# Designing a nanobody against a thioesterase domain-containing protein

The target is a thioesterase domain-containing protein from Sphingomonadales.

Target sequence: MSEFPMALASGTFRLDAALDDRTRLSCRSEPRSGSEAHPIFAFVAALRGAGTSIETLCSLCGCSIADGPVLASCDIQYLAPMPVEQTYRVDARIAERIEKPSRRFGQAVHAFVEFSIGRGEDECARVRLHIIMPRSADHG

Starting nanobody, numbered sequentially along its chain: EVQLVESGGGLVQAGESLRLSCAASGSTSGIISTGWYRQPPGKQREGVAAIPDKGDTAYAESVKGRFAISKANAKNTVYLQMNSLRPEDTAVYYCKVSQGRNDYWGQGTQVTVSS

Structure prediction before any mutation:
Amino acid sequence: MSEFPMALASGTFRLDAALDDRTRLSCRSEPRSGSEAHPIFAFVAALRGAGTSIETLCSLCGCSIADGPVLASCDIQYLAPMPVEQTYRVDARIAERIEKPSRRFGQAVHAFVEFSIGRGEDECARVRLHIIMPRSADHG
Amino acid sequence: EVQLVESGGGLVQAGESLRLSCAASGSTSGIISTGWYRQPPGKQREGVAAIPDKGDTAYAESVKGRFAISKANAKNTVYLQMNSLRPEDTAVYYCKVSQGRNDYWGQGTQVTVSS
């Protein structure tokens, strides 16, 4: 049963050249040779630029952050370069919510959250997160 | 157990407004979120709007900017204000409450929007 998609609050992410430089050093990646940031920044922008907290996301899915959501996978589609020294708009939606039996938790919610990372009229990347949320056993 | 009663549906003309109510009773402590869902004729049920106990509301793209979800905690009631209604909004509207491992559904209220 699809109960979604539903749009989430938009956010922003500032990608400074210094942040890219530090990230490349930490990952032992080659220094930047132009304006294009390291590819990891699609994922970083989705997480740090999101306008909705993980706590709120869990609650919208009928789950509690206290029950320990986990990231099962992350898929990234790169559509255009992401230069440094830019501020990116981060739009997000809950694309799917599927509740399934779970060996570990009894029940779990599988939430698929999709992010669009853009600047101006250009969409630079799409990020799809698969989050598994234990369903609370609390009763009224 | 939570019992839900939807009200406020009816027949309206395109461009008009309606306000749906979802009154919750019974063991209402520990509600995580409340949402509105709709089932258009011949189609699958779809999400419309949700309001969590804490945090921001969420909306389907097709209703964003036209519908507003809100709650009156003292009345255990969640509202859906539906403005600028269109024939495509015609559906049975259901309230859902998430509490612990359980989801509770109302019986539905019909909204019909004529052109």
């Amino acid at each position: 049963m699809s109960e979604f998609p539903m749009a989430l609050a938009s956010g922003t992410f500032r990608l400074d050249a210094a942040l890219d430089d530090r990230t490349r050093l930490s990952c032992r990646s080659e220094p930047r040779s132009g304006s294009e940031a390291h590819p990891i920044f699609a994922f970083v922008a989705a997480l740090r630029g999101a306008g909705t907290s993980i706590e709120t996301l869990c609650s919208l899915c009928g789950c509690s952050i206290a029950d320990g959501p986990v990231l099962a996978s992350c898929d990234i589609q790169y559509l255009a370069p992401m230069p440094v020294e830019q501020t990116y708009r981060v739009d997000a939606r809950i694309a799917e919510r599927i509740e399934k039996p779970s060996r570990r938790f009894g029940q779990a919610v599988h939430a698929f959250v999709e992010f669009s990372i853009g600047r101006g009229e250009d969409e630079c990347a799409r990020v799809r997160l698969h989050i598994i949320m234990p369903r609370s056993a609390d009763h009224g | 157990e939570v019992q839900l009663v939807e009200s406020g549906g009816g027949l309206v003309q395109a461009g008009e407004s309606l306000r749906l109510s979802c009154a919750a009773s019974g063991s209402t402590s520990g509600i995580i979120s409340t949402g509105w869902y709709r089932q258009p004729p011949g189609k699958q049920r779809e999400g419309v709007a949700a309001i969590p106990d804490k945090g921001d509301t969420a909306y389907a793209e097709s209703v964003k900017g036209r519908f507003a979800i809100s709650k009156a905690n003292a009345k255990n009631t969640v509202y859906l204000q539906m403005n600028s209604l269109r024939p495509e909004d015609t559906a049975v509207y259901y309230c859902k409450v998430s509490q612990g491992r359980n989801d509770y559904w109302g019986q539905g209220t019909q909204v019909t929007v004529s052109s």

Every structure and outcome here is a computed prediction, and no binding has been measured.

## CDR1 and CDR2 beside the target's helix

What does Ile32→Phe do in the binder's CDR1?

Result: The replacement is predicted to weaken binding. Ile32 rests against target Ser59, Gly62 and Cys63, while the phenylalanine design cannot be placed reliably. A branched aliphatic side chain may fit this patch better than a broad ring.

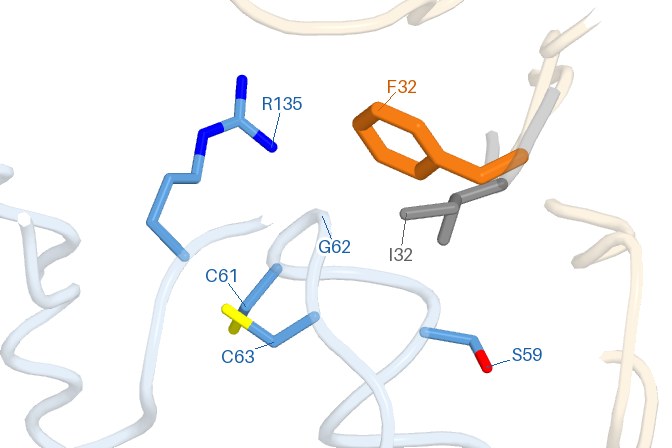
Ile32→Phe beside target Ser59, Gly62 and Cys63, with the old side chain gray, the new one orange and target residues blue. Here and below, any dashes link polar atoms that lie close in one sampled model; the description keeps to bonds found in a majority of the models.

How does Ser33→Val/Lys54→Ser, spanning CDR1 and CDR2, compare with the start?

Result: It outperforms the start in silico and becomes the running best. Binder Ser33 hydrogen-bonds to the backbone of target Ser59, whereas valine lies against Ser59 and Leu60. Binder Lys54 grazes target Glu55, Thr56 and Ser59, and serine grazes only Thr56. Nonpolar contact with the leucine could explain the gain, but neither replacement is tested alone.

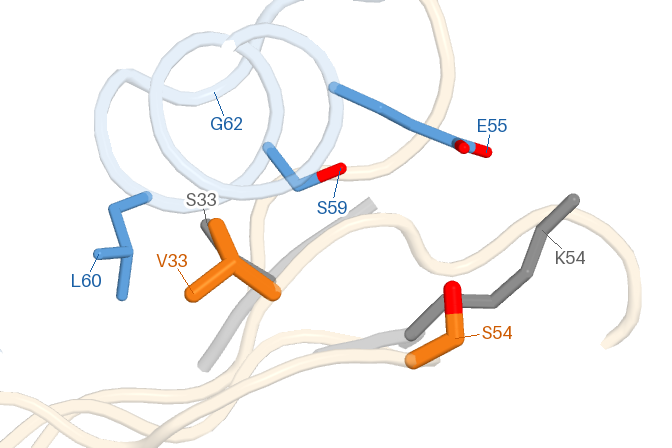
Ser33→Val/Lys54→Ser with target Glu55, Ser59, Leu60 and Gly62.

What follows from Gly55→Pro in CDR2?

Result: Binding is predicted to weaken greatly. Gly55 only brushes target Thr56, yet the proline design has no dependable placement. The loop may need a backbone shape that glycine allows and proline's ring forbids.

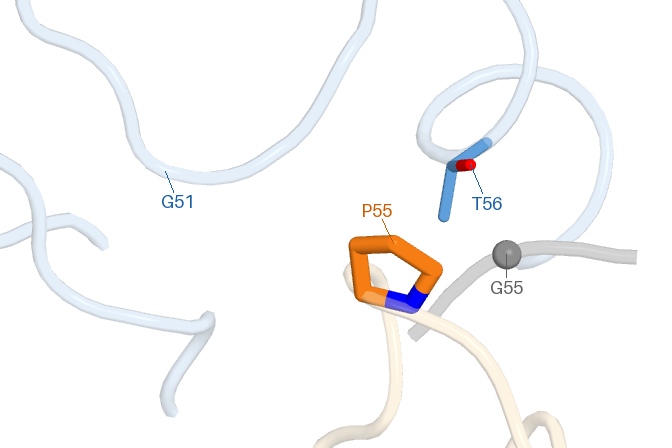
Gly55→Pro overlaid on the earlier pose, near target Gly51 and Thr56.

## CDR3 and the target's charged patch

What happens with Asp103→Leu in CDR3?

Result: This design underperforms the running best by a wide margin in silico. Asp103 forms a salt bridge with target Arg135, despite sitting near the like-charged target Glu99. Leucine has a similar branched shape but cannot pair with arginine, which may be why no convincing complex emerges.

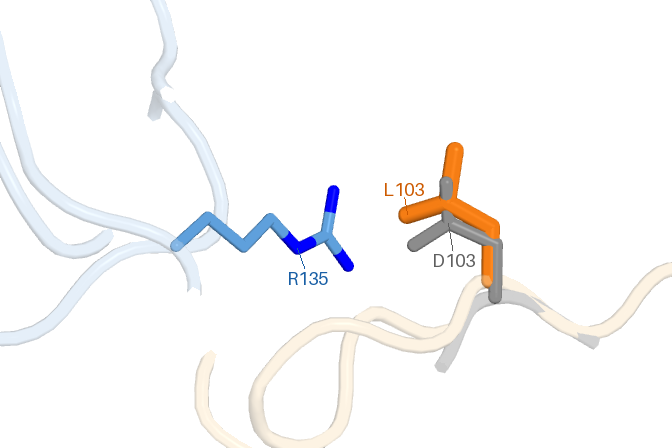
Asp103→Leu overlaid on the earlier pose, beside target Arg135.

How does an aromatic side chain, Asp103→Trp, fare there?

Result: It is predicted to be strongly deleterious. Tryptophan can in principle stack against arginine, but the binder's position becomes uncertain, and nothing suggests that the ring makes up for the salt bridge to target Arg135.

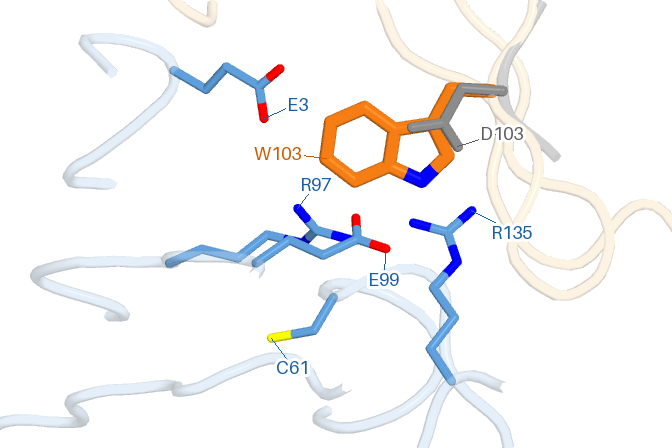
Asp103→Trp overlaid on the earlier pose, among target Glu3, Arg97, Glu99 and Arg135.

And what about the polar, uncharged Asp103→Gln?

Result: This too is predicted to weaken binding greatly, with no reliable docking. Glutamine can form hydrogen bonds and would remove any repulsion from target Glu99. Taken together, these replacements suggest that the negative charge facing target Arg135 matters more than polarity alone.

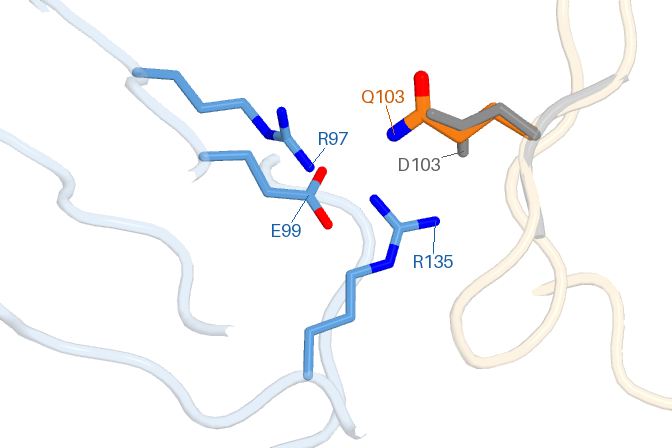
Asp103→Gln overlaid on the earlier pose, with target Arg97, Glu99 and Arg135.

## CDR2 and its neighbouring loops

What does Gly55→Asp/Arg101→Tyr do across CDR2 and CDR3?

Result: In silico, the pair badly underperforms the running best. Beforehand, binder Gly55 skims target Thr56 and binder Arg101 leans on target Ser136. The new complex is too uncertain to read, and this design alone cannot show which replacement is responsible.

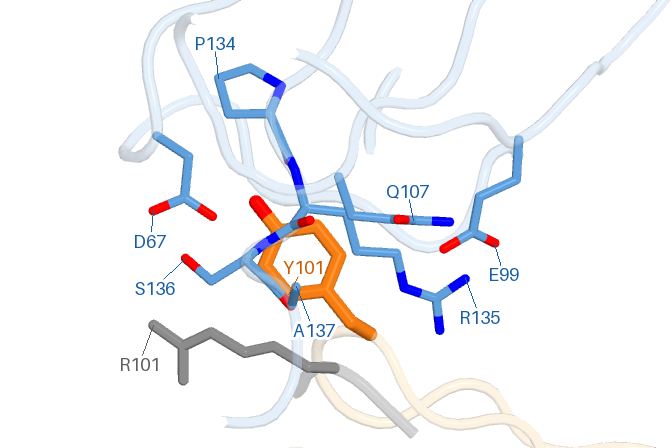
Arg101→Tyr overlaid on the earlier pose, near target Asp67, Arg135, Ser136 and Ala137.

What is the effect of Thr57→Ala in CDR2?

Result: It is predicted to be beneficial and joins Val33 and Ser54 in the running best. Thr57 has only a glancing contact with target Ala7, and alanine has no consistent contact at all. Binder Val33 also loses its contact with target Ser59. These changes do not explain the gain.

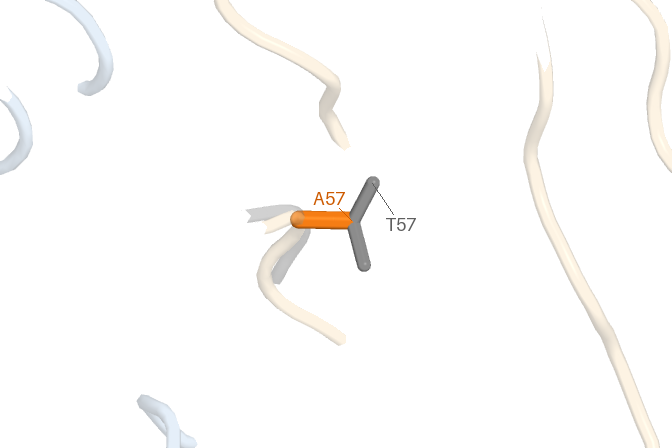
Thr57→Ala, with no target residue close enough to be drawn.

How does adding two rings, Ala50→Phe/Arg101→Phe, play out?

Result: The combination is predicted to be highly deleterious. Binder Ala50 sits against target Met6, and binder Arg101 now runs along target Arg135, Ser136 and Ala137. With both replaced, no trustworthy arrangement is found. A ring at position 50 might crowd the methionine, though the two effects cannot be separated.

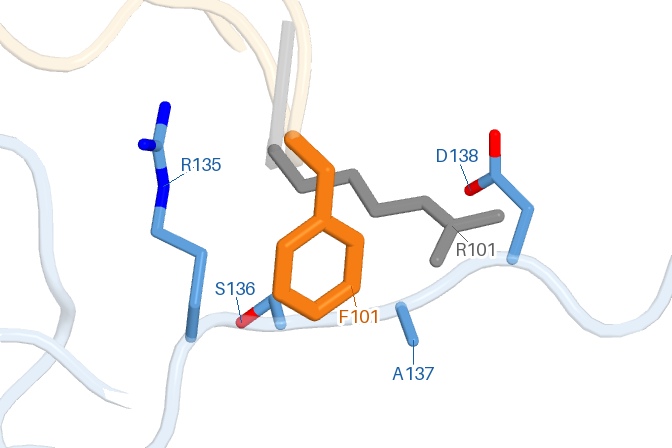
Arg101→Phe overlaid on the earlier pose, beside target Arg135, Ser136 and Ala137.

What comes of Ile32→Phe/Asp56→Pro, in CDR1 and CDR2?

Result: The design underperforms the running best in silico. Phe32 meets the same target residues as isoleucine: Ser59, Gly62 and Cys63. Pro56 settles against target Ala9, where aspartate only brushes Ala9, Gly51, Thr56 and Leu60.

Elsewhere, binder Val33 regains target Ser59, while binder Pro52 and the Ser54 backbone engage target Thr56. However, binder Ala50 leaves target Met6, and the binder's Gly100 backbone loses a hydrogen bond to target Arg135. Phe32 is a plausible culprit given its earlier showing alone, but proline may contribute.

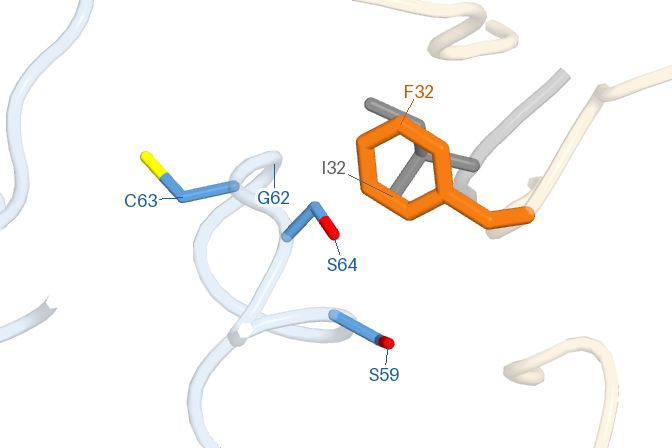
Ile32→Phe with target Ser59, Gly62, Cys63 and Ser64.

What does Pro52→Asp do in CDR2?

Result: It is predicted to weaken binding sharply. Pro52 nestles against target Ser59 and Leu60, and the aspartate design has no credible placement. Putting a charge against leucine is probably costly, and the loop may also miss proline's rigidity.

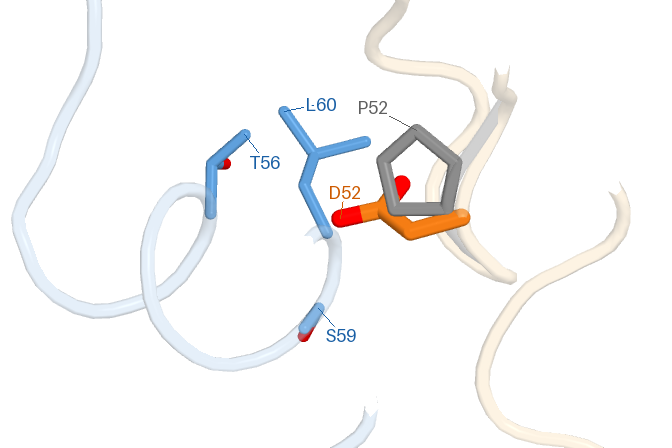
Pro52→Asp beside target Thr56, Ser59 and Leu60.

## The polar edges of CDR3 and CDR2

How does the added charge of Asn102→Asp affect CDR3?

Result: The replacement is predicted to be neutral and is not kept. Both side chains make only slight contact with target Arg135. Aspartate gains no salt bridge, so merely being near an opposite charge seems insufficient.

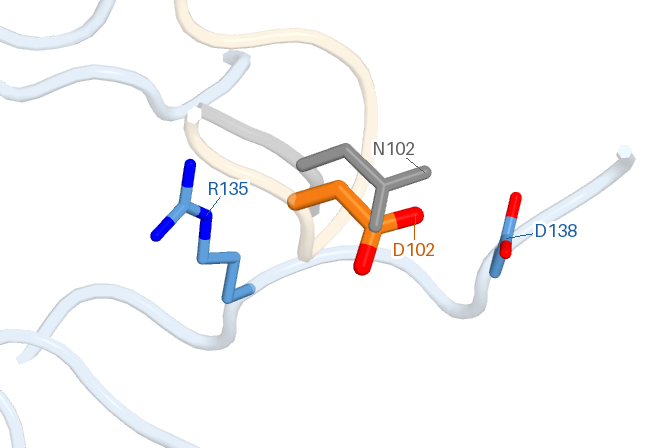
Asn102→Asp near target Arg135 and Asp138.

What about the opposite exchange in CDR2, Asp56→Asn?

Result: Predicted binding is about the same, and the running best stands. Asparagine trades aspartate's faint contacts for a closer one with target Ala9. Meanwhile binder Ala50 loses target Met6 and binder Arg101 loses target Ala137, so gains and losses may cancel.

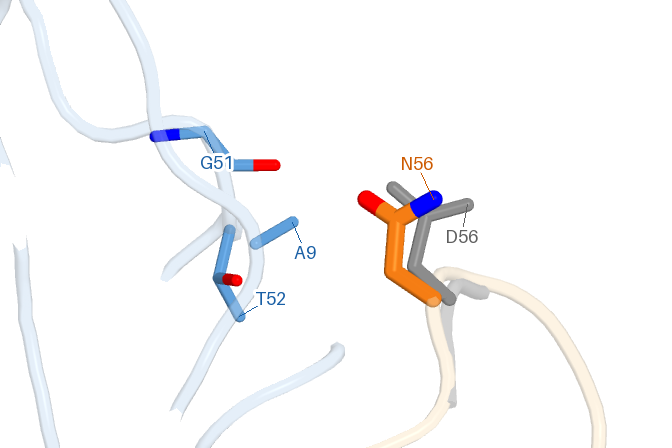
Asp56→Asn with target Ala9, Gly51 and Thr52.

## The target's C-terminal loop and nearby helices

What does Arg101→Tyr do by itself?

Result: It is predicted to strengthen binding and is carried into the running best. Tyrosine keeps arginine's contacts with target Arg135, Ser136 and Ala137 and adds a hydrogen bond to target Asp67. Binder Val33 regains target Ser59, although binder Gly100 loses its backbone bond to target Arg135 and binder Lys96 approaches the like-charged target Arg97.

An uncharged ring with a hydroxyl tip plausibly suits a site holding both arginine and aspartate. This also points to Asp55 as the likelier problem in Gly55→Asp/Arg101→Tyr, although that design still carries Thr57.

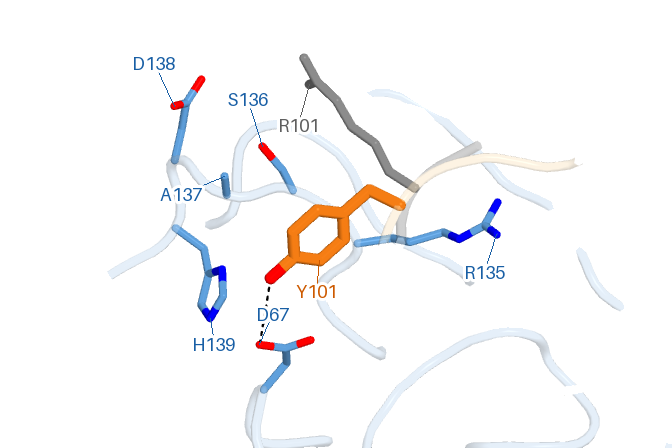
Arg101→Tyr among target Asp67, Arg135, Ser136 and Ala137.

How does Pro52→Asp fare with binder Tyr101 in place?

Result: It is again predicted to be strongly deleterious. Proline here contacts target Leu60, and aspartate leaves the complex unresolved. The same outcome in two backgrounds supports the idea that this spot suits a compact, nonpolar residue.

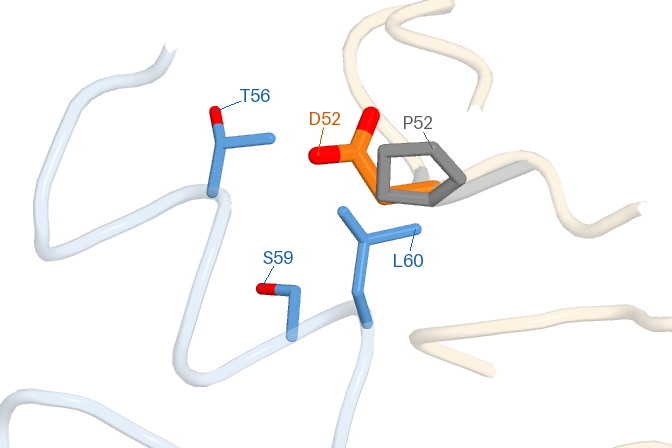
Pro52→Asp overlaid on the earlier pose, near target Thr56, Ser59 and Leu60.

What happens in CDR3 with Ser98→Arg/Tyr101→Arg?

Result: The pair underperforms the running best in silico. Binder Ser98 lightly touches target Gly62 and Arg135, whereas Arg98 brings positive charge near target Arg97 and Arg135. Binder Arg101 still contacts target Arg135 and hydrogen-bonds to its backbone, but adds another like charge and gives up tyrosine's contacts with target Asp67, Ser136 and Ala137.

Binder Val33 also loses target Ser59. Repulsion and lost contacts probably outweigh the new backbone hydrogen bonds from binder Arg45 and Gly47 to target Ser2.

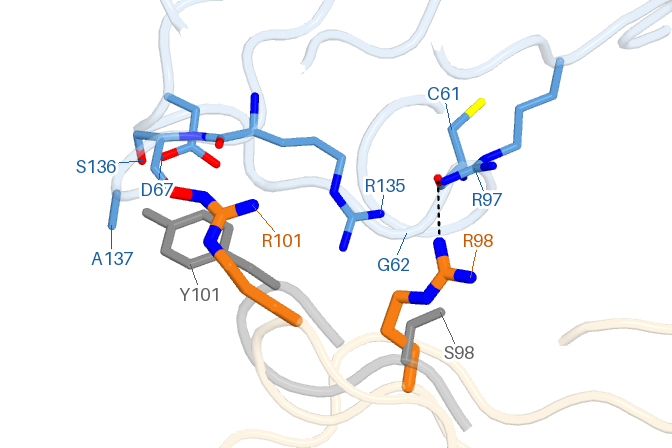
Ser98→Arg/Tyr101→Arg with target Asp67, Arg97, Arg135, Ser136 and Ala137.

## The whole interface

The best design overall carries Ser33→Val/Lys54→Ser/Thr57→Ala/Arg101→Tyr. It far outperforms the start in silico, and its interface is predicted with moderate confidence.

Final sequence: EVQLVESGGGLVQAGESLRLSCAASGSTSGIIVTGWYRQPPGKQREGVAAIPDSGDAAYAESVKGRFAISKANAKNTVYLQMNSLRPEDTAVYYCKVSQGYNDYWGQGTQVTVSS

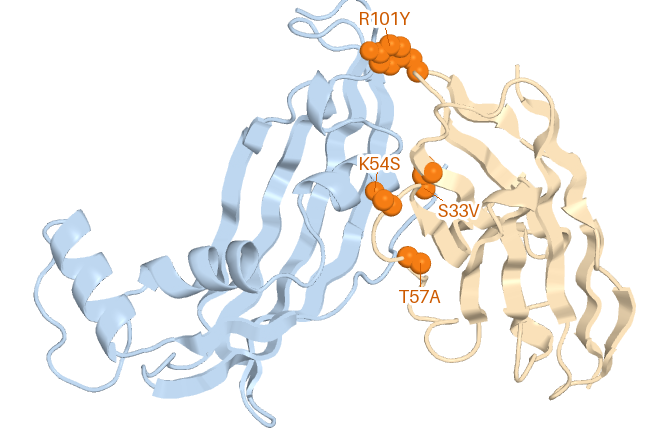
The final complex, with the target pale blue, the binder pale orange and the side chains that differ from the start as orange spheres.

In CDR3, the predictions favor aspartate at 103 to pair with target Arg135, and tyrosine at 101 to cover target Arg135 through Ala137 while reaching Asp67. Against target Ser59 through Cys63, they favor modest nonpolar side chains: binder Ile32, Pro52 and Val33, the last introduced only together with Ser54. They also prefer glycine at binder position 55 and, for unclear reasons, alanine at 57.

The modelled binder holds the target's N-terminal stretch as well. Binder Tyr37 and Lys96 meet target Glu3, the latter through a salt bridge. Binder Ala50 and Ala58 lie against target Met6, and binder Tyr59 and Lys64 engage target Ala7. None of these is tested individually.

The predictions disfavor removing the binder's charge at 103, placing aspartate at 52 or proline at 55, and enlarging 32 to phenylalanine. Less directly, the paired replacements argue against aspartate at 55, a bulky ring at 50, and extra positive charge facing target Arg97 and Arg135.